A tryptophan sits in a proline-rich stretch of loop on the target, a bacterial ChrR-like cupin domain-containing protein, and the starting design, a helical minibinder of 79 residues, lays its second helix against it. All the structures and binding effects here come from calculation rather than experiment.

Target sequence: MFRSRTLATLSVAVAALLVTRGPAPSAGHDDKKEMAALHRPDGLKWQDGPPSLPPGAKIAVLEGDPTKPGPFVFRVKVPDGYKIPPHTHPKPERVTIISGTFNLGMGDAFDEKKGEALPAGTYGTWPAGMKHYVWVKGETVVQFHGDGPWVIEYVNPADDPRKGKQ

Starting design: MPEELKNMTFDEIVAFLRERFPDLFENPPEGPEAQLAAKFYNEDFQYFFKKAIKEKEAGKLSEEEAIAKLKALYAAYAQ

This is the structural model for those sequences.
């Protein structure tokens, strides 16, 4: 009978420790958890895309930091005819086609004949390490979300746009 | 590759990269929208650098494999 009551006191001590850590927030200067966040299409702040993507991509971060561990949401905007050579990611990708046409091919050799056209409204997930390649038709906007960091590794190192000039 | 990289040990290549690219081990200051690309550039370098070291230490890569990863990283960021 007395053994079951000893476990209850341990739970109370842990709860008290958590309560004392959080003083009232004075200002949520960069913490979106304290305020509602609305990202209207016309209000996105487009910047130059990651150097790991071929030139011409723009990026808008909606939530989190895709360069670090933790949840993120960002959009990439690419011009008509944009291509991404065969590559992988170390973590699952969660992808939403916002506008335009996102063509997805599987494997380690770029071949437009073997891809699938994914229209706006498509949502997909592909597992970590999946080899794939991309080409778009029309200006295309794609949303990515997941757990960071978002990193890209090219199947053929010669395709890596991060290569410095020799 | 520079000739001297061909004969470096793992510890020598780690030290060489720190000396060769000191700015890549720093995060760019927060600022205008144009700095996000620079943040990815430095963070990608740091990611692959740390991954090679961690995987060697965990026994997932041999020393030779980890050296090859760091040489590839150098080639990607060399001017």
């Amino acid at each position: 009978m007395f053994r079951s009551r000893t476990l209850a006191t341990l739970s109370v001590a842990v709860a008290a420790l958590l309560v004392t850590r959080g003083p009232a927030p004075s200002a949520g200067h960069d913490d979106k958890k304290e305020m509602a966040a609305l990202h209207r299409p016309d209000g996105l702040k487009w910047q130059d895309g990651p150097p790991s993507l071929p030139p011409g991509a723009k990026i808008a971060v909606l939530e989190g930091d895709p360069t670090k561990p933790g949840p993120f949401v960002f959009r990439v905007k690419v011009p008509d005819g944009y291509k991404i050579p065969p590559h992988t990611h170390p973590k699952p990708e969660r992808v939403t086609i916002i506008s335009g046409t996102f063509n997805l091919g599987m494997g380690d050799a770029f071949d437009e004949k073997k891809g699938e056209a994914l229209p706006a409204g498509t949502y997909g997930t592909w597992p970590a390490g999946m080899k794939h390649y991309v080409w778009v038709k029309g200006e295309t906007v794609v949303q990515f979300h997941g757990d960071g960091p978002w990193v890209i590794e090219y199947v053929n190192p010669a395709d890596d746009p991060r290569k410095g000039k020799q | 590759m520079p000739e001297e990289l061909k004969n470096m040990t793992f510890d020598e290549i780690v030290a060489f990269l720190r000396e060769r690219f000191p700015d890549l081990f720093e995060n760019p200051p927060e600022g205008p929208e144009a700095q996000l690309a620079a943040k990815f550039y430095n963070e990608d370098f740091q990611y692959f650098f740390k991954k090679a070291i961690k995987e060697k230490e965990a026994g997932k890569l041999s020393e030779e494999e980890a050296i090859a990863k760091l040489k590839a990283l150098y080639a990607a960021y060399a001017q």

Edits are always to the binder, and target residues are identified as such. Each variant is built on the running best and compared with it.

Problem: What happens with Y47->G + Y77->H, in the second and third helices?

Solution: The pair is predicted to be severely damaging. Y47 had rested against target P90 and V151, while Y77 only grazed target R162. The variant cannot be placed reliably, so its contacts are unknown. Glycine removes the ring and favors helices poorly, making it the likelier culprit, though the edits are not separated.

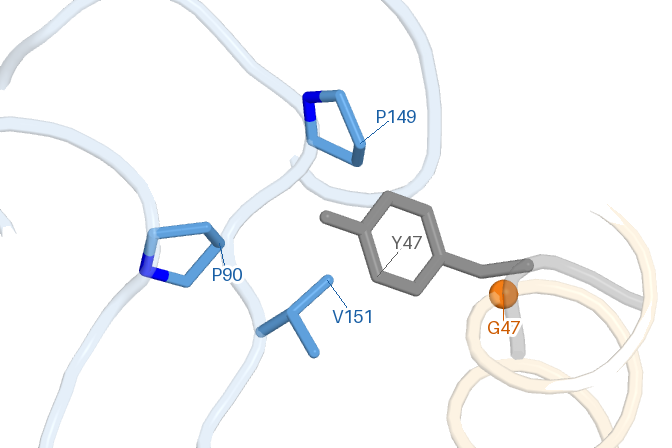
Y47->G overlaid on the earlier pose near target P90, P149 and V151, with the old side chain gray, the new one orange and target residues blue. In every panel, a dashed line is a polar contact in that particular model; some don't hold up in repeat predictions, and the text doesn't count them.

Problem: How does the binder take F40->Y + E43->D, both in the second helix?

Solution: These edits are predicted to destabilize the complex greatly, leaving no trustworthy pose. F40 had nestled among target P50, I59, P66, T67 and W150, and E43 lay against target T67. A hydroxyl may be costly in such nonpolar surroundings, although the shorter acid could contribute.

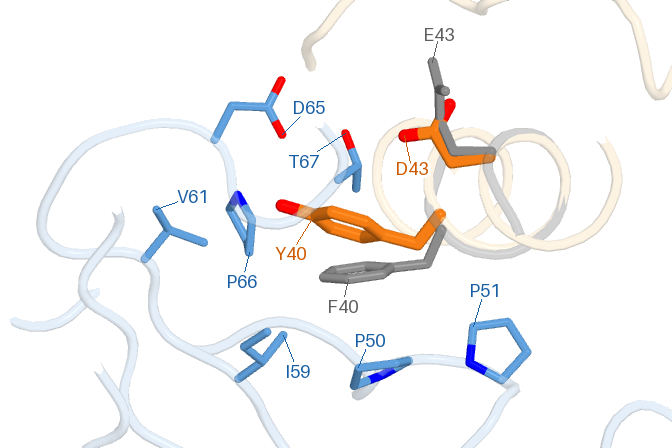
F40->Y + E43->D overlaid on the earlier pose near target P50, I59, P66 and T67.

Problem: What if two charges in that helix go, through K39->N + D44->L?

Solution: The change is predicted to be highly damaging, and the binding geometry becomes uncertain. K39 had formed a salt bridge with target D65, and D44 another with target R162. Neutral side chains cannot keep these pairings, which plausibly explains the loss.

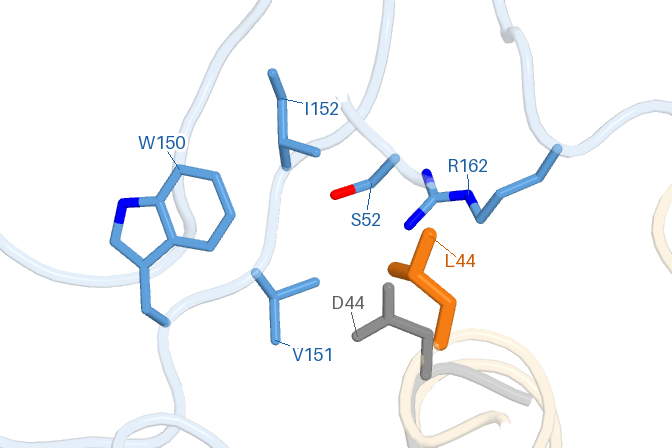
D44->L overlaid on the earlier pose near target S52, W150 and R162.

Problem: What does A76->V + Q79->N do at the end of the third helix and the tail?

Solution: It is predicted to stabilize the complex. A76 only brushed target R162, K163 and G164, whereas the larger valine settles against R162; position 79 stays in faint contact. Elsewhere K39 gains target T67 and Y41 gains target R162 and K165, while L36 loses a backbone hydrogen bond to target Q47. Closer packing may be the benefit, and both edits enter the running best.

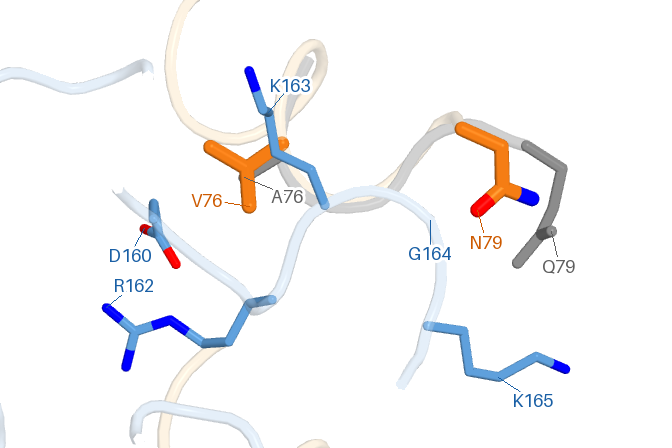
A76->V + Q79->N beside target R162, K163, G164 and K165.

Problem: How do the rings introduced by K39->H + Y77->W fare?

Solution: They are predicted to be very damaging, with no dependable placement. K39 had paired with target D65 and leaned on target T67, while Y77 lay at the fringe of target R162. Histidine is shorter than lysine and mostly uncharged, so it probably gives up the salt bridge; tryptophan's bulk might also interfere.

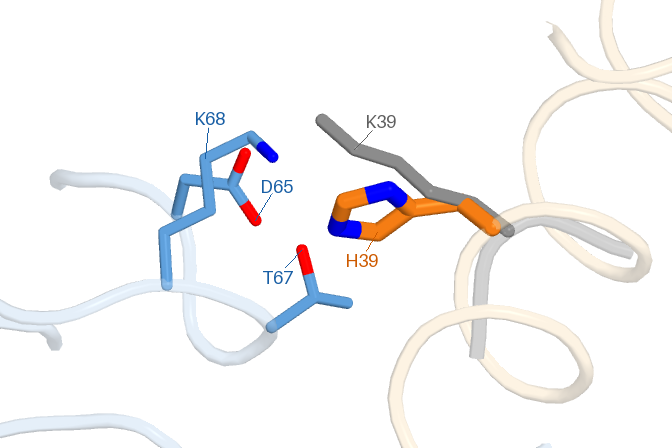
K39->H overlaid on the earlier pose near target D65, T67 and K68.

Problem: What follows from adding hydroxyls to the second helix with F40->Y + F48->Y?

Solution: The additions are predicted to destabilize the complex sharply. F40 had occupied its pocket beside target W150, and F48 had covered target V151 and E153. With no credible pose, we can only suspect that polar tips suit these sites poorly.

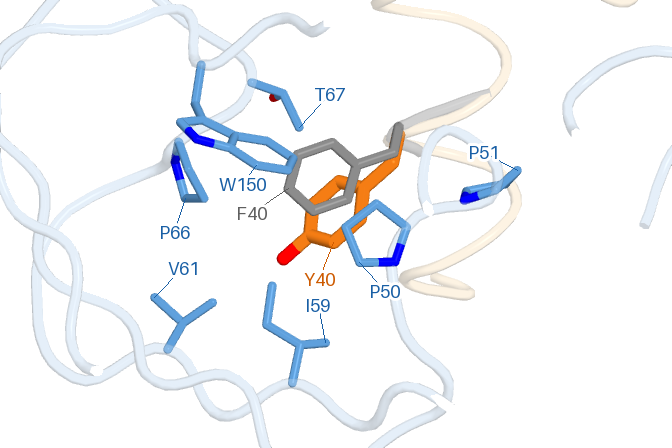
F40->Y overlaid on the earlier pose near target P50, I59, P66 and W150.

Problem: And F48->Y + V76->A, which returns the third helix to alanine?

Solution: This combination is predicted to be severely damaging, and its pose is unresolved. Before the edits, F48 lay on target V151 and E153, and V76 on target R162. The starting design held a pose with alanine at 76, which casts suspicion on the tyrosine without isolating it.

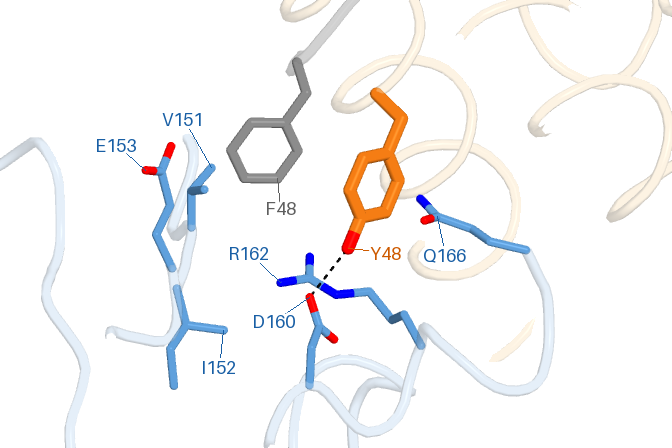
F48->Y near target V151, I152 and E153.

Problem: What comes of E43->M + A72->T, in the second and third helices?

Solution: The pair is predicted to be advantageous and becomes part of the running best. Methionine gives up the salt bridge from E43 to target K68, keeps target T67 and reaches target P149 and V151. T72 meets target P157, where alanine had no lasting contact. L36 regains its hydrogen bond, though Y47 loses target P149 and K39 sits near the like charge of target K68. Added nonpolar contact from either edit could explain the gain.

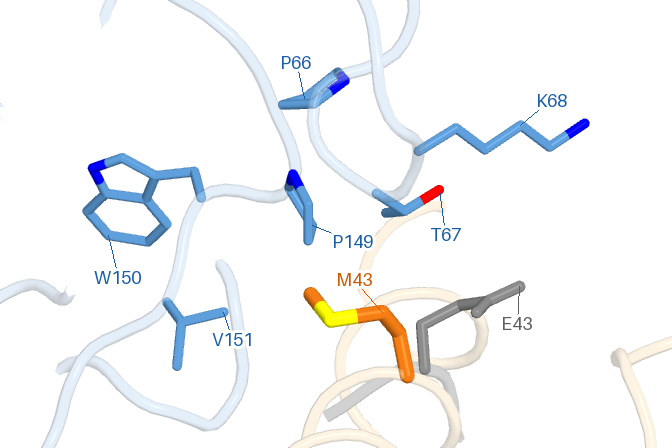
E43->M among target T67, K68, P149 and V151.

Problem: On this new background, what does F40->Y + F48->Y do?

Solution: It is again predicted to destabilize the complex greatly, this time with a readable pose. Y40 hydrogen-bonds to the backbone of target P66 and W150 and trades target I59 for P51. Y48 bonds to the backbone of target I152 and E153 but leaves target V151. L36 also slips off target Q47 and V61. The new hydrogen bonds apparently fail to repay the lost nonpolar packing and the cost of taking hydroxyls out of water.

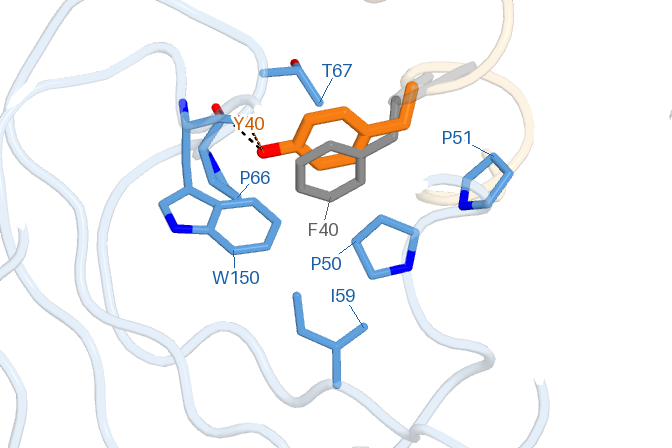
F40->Y among target P50, P51, I59, P66 and W150.

Problem: What happens when K39->E + M43->D puts two acids on the second helix?

Solution: The swap is predicted to be tolerated, and the running best stands. Both acids form salt bridges with target K68 and hydrogen bonds with target T67. In exchange, position 39 now faces target D65 as a like charge, position 43 loses target P149 and V151, and L36 loses target Q47 and V61. Gains and losses seem to cancel.

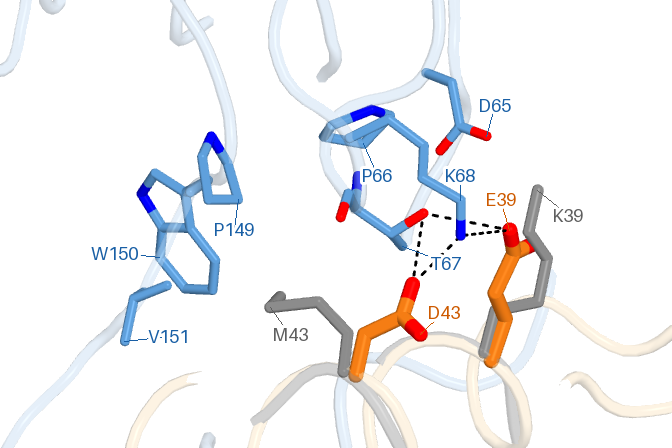
K39->E + M43->D near target D65, T67 and K68.

Problem: What about the charges brought to that helix by A34->E + F40->R?

Solution: They are predicted to be highly damaging, and no convincing pose emerges. A34 only skimmed target Q47, but F40 filled the pocket lined by target P50, I59, P66 and W150. Burying arginine's charge there is the more probable problem.

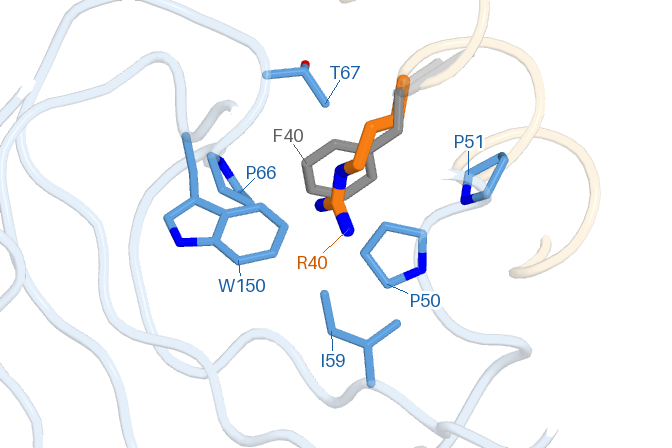
F40->R overlaid on the earlier pose near target P50, I59, P66 and W150.

Problem: How does D44->S + V76->F, shrinking one side chain and enlarging another, turn out?

Solution: It is predicted to destabilize the complex substantially. Serine loses the salt bridge to target R162 and hardly reaches that residue. V76 had touched target D160 and R162, whereas phenylalanine lies on D160 and target P157. L36 also loses target V61 and its hydrogen bond to target Q47. Both edits loosen the hold on R162, a likely cause.

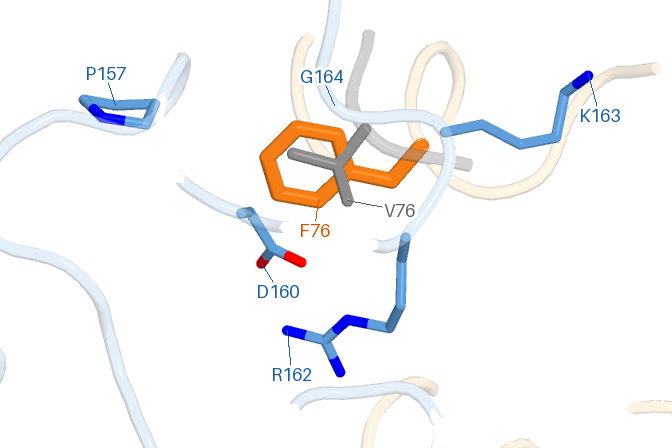
V76->F near target P157, D160 and R162.

Problem: What is the effect of F40->D + N79->K, in the second helix and the tail?

Solution: The variant is predicted to be severely damaging and cannot be positioned with confidence. N79 had only glancing contact with target K163 and K165. Aspartate at 40 would replace the ring beside target W150 with a small charged group, probably leaving the pocket underfilled.

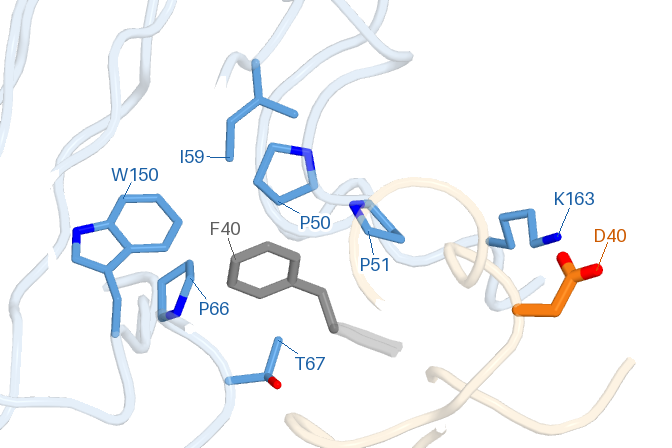
F40->D overlaid on the earlier pose near target P50, I59, P66 and W150.

Problem: Where does N42->V + K51->R, both in the second helix, lead?

Solution: It is predicted to stabilize the complex, and both edits are carried forward. K51 scarcely reached target E153, but arginine, with its broad charged tip, forms a salt bridge there. Position 42 has no persistent target contact before or after, and L36 loses target V61. The bridge is the visible explanation, although valine could act within the binder.

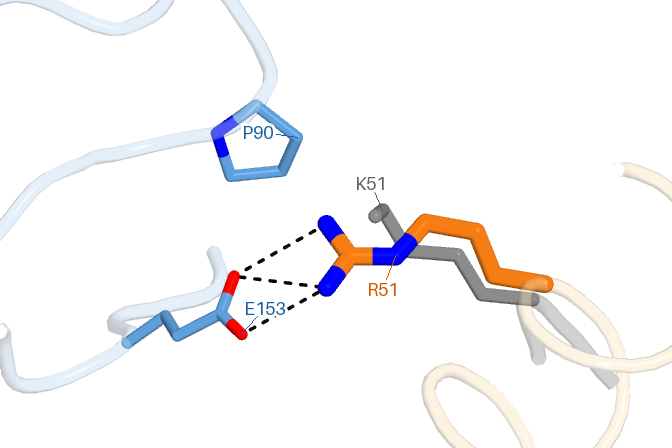
K51->R beside target P90 and E153.

Problem: What does E26->Q + K39->R, in a loop and the second helix, change?

Solution: The pair is predicted to be tolerated and is not kept. Position 26 stays clear of the target. Like lysine, R39 pairs with target D65 and sits near the like charge of target K68, while packing against target T67 becomes a hydrogen bond. The two bases appear to do much the same job.

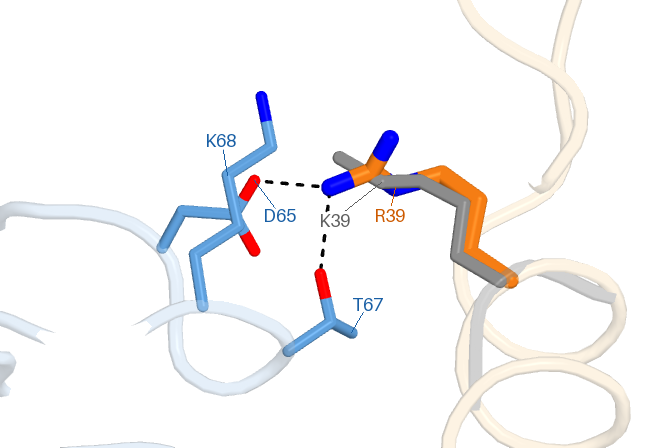
K39->R near target D65, T67 and K68.

Problem: And R20->K + K39->R, where the partner edit lies in the first helix?

Solution: This too is predicted to be neutral, leaving the running best in place. Neither residue at 20 engages the target, and R39 repeats its bridge to target D65 and hydrogen bond to target T67.

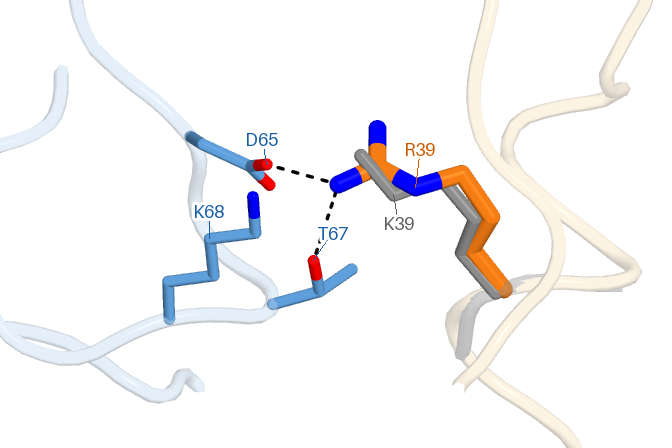
K39->R, from this variant, beside target D65, T67 and K68.

Problem: What if a ring is removed as well, in K39->R + F48->L?

Solution: The edits are predicted to be tolerated, with no gain to carry forward. R39 behaves as before, and leucine keeps phenylalanine's contacts with target V151 and E153. Y47 picks up target P149, and R51 target P90. Since K39->R has made little difference with other partners, position 48 seems to need nonpolar bulk more than a ring.

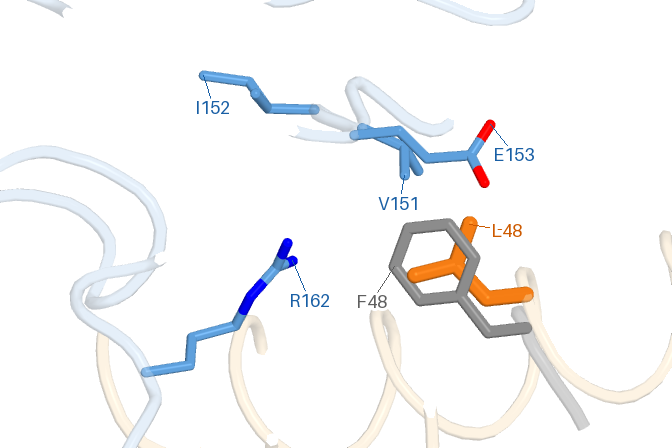
F48->L against target V151, I152 and E153.

Problem: How does the complex respond to D44->H + N79->L, in the second helix and the tail?

Solution: The edits are predicted to destabilize it strongly. Histidine touches target S52, W150, V151 and R162 and hydrogen-bonds to the backbone of target I152, but aspartate's salt bridge to R162 is gone. Position 79 remains peripheral, and V76 gains a backbone hydrogen bond with target K163. The extra contacts evidently do not compensate, perhaps because the charge pairing matters more.

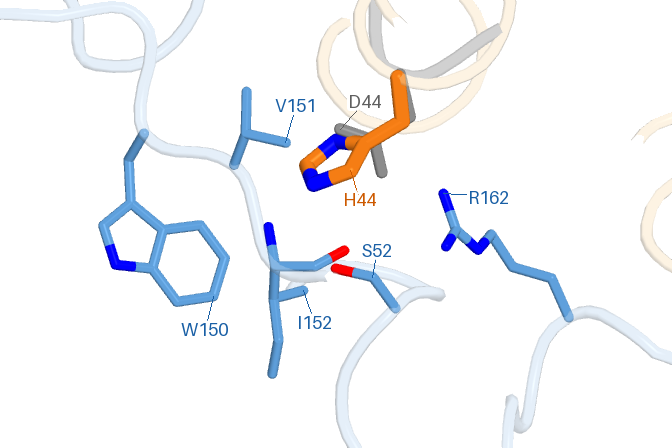
D44->H among target S52, W150, V151, I152 and R162.

The overall best carries N42->V + E43->M + K51->R + A72->T + V76->A's reverse, A76->V, + Q79->N. It is predicted to be far more favorable than the start, and its interface is modelled with confidence.

Final design: MPEELKNMTFDEIVAFLRERFPDLFENPPEGPEAQLAAKFYVMDFQYFFKRAIKEKEAGKLSEEEAIAKLKTLYAVYAN

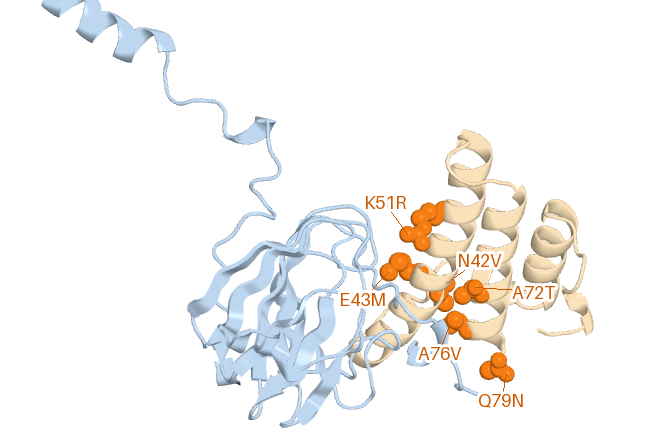
The final complex, with the target pale blue, the binder pale orange and side chains that differ from the start as orange spheres.

What does this target want? Edits came in pairs, so single-position preferences remain inferences. The predictions favor phenylalanine at binder position 40, in the pocket beside target W150, and aspartate at 44, paired with target R162. Around these they favor tyrosine at 47 against target P90 and V151, phenylalanine or leucine at 48, and arginine at 51 for target E153. Lysine or arginine at 39 suits target D65, with methionine at 43 reaching target P149 and V151, though acids at both positions can use target K68 instead. On the third helix, modest side chains fit: threonine at 72 by target P157 and valine at 76 by target R162.

The predictions argue against hydroxyls or charges at 40, tyrosine at 48, glycine at 47 and losing the acid at 44, and more tentatively against a neutral residue at 39 or a large ring at 76. They give little reason to trade nonpolar packing or the bridge to target R162 for extra hydrogen bonds.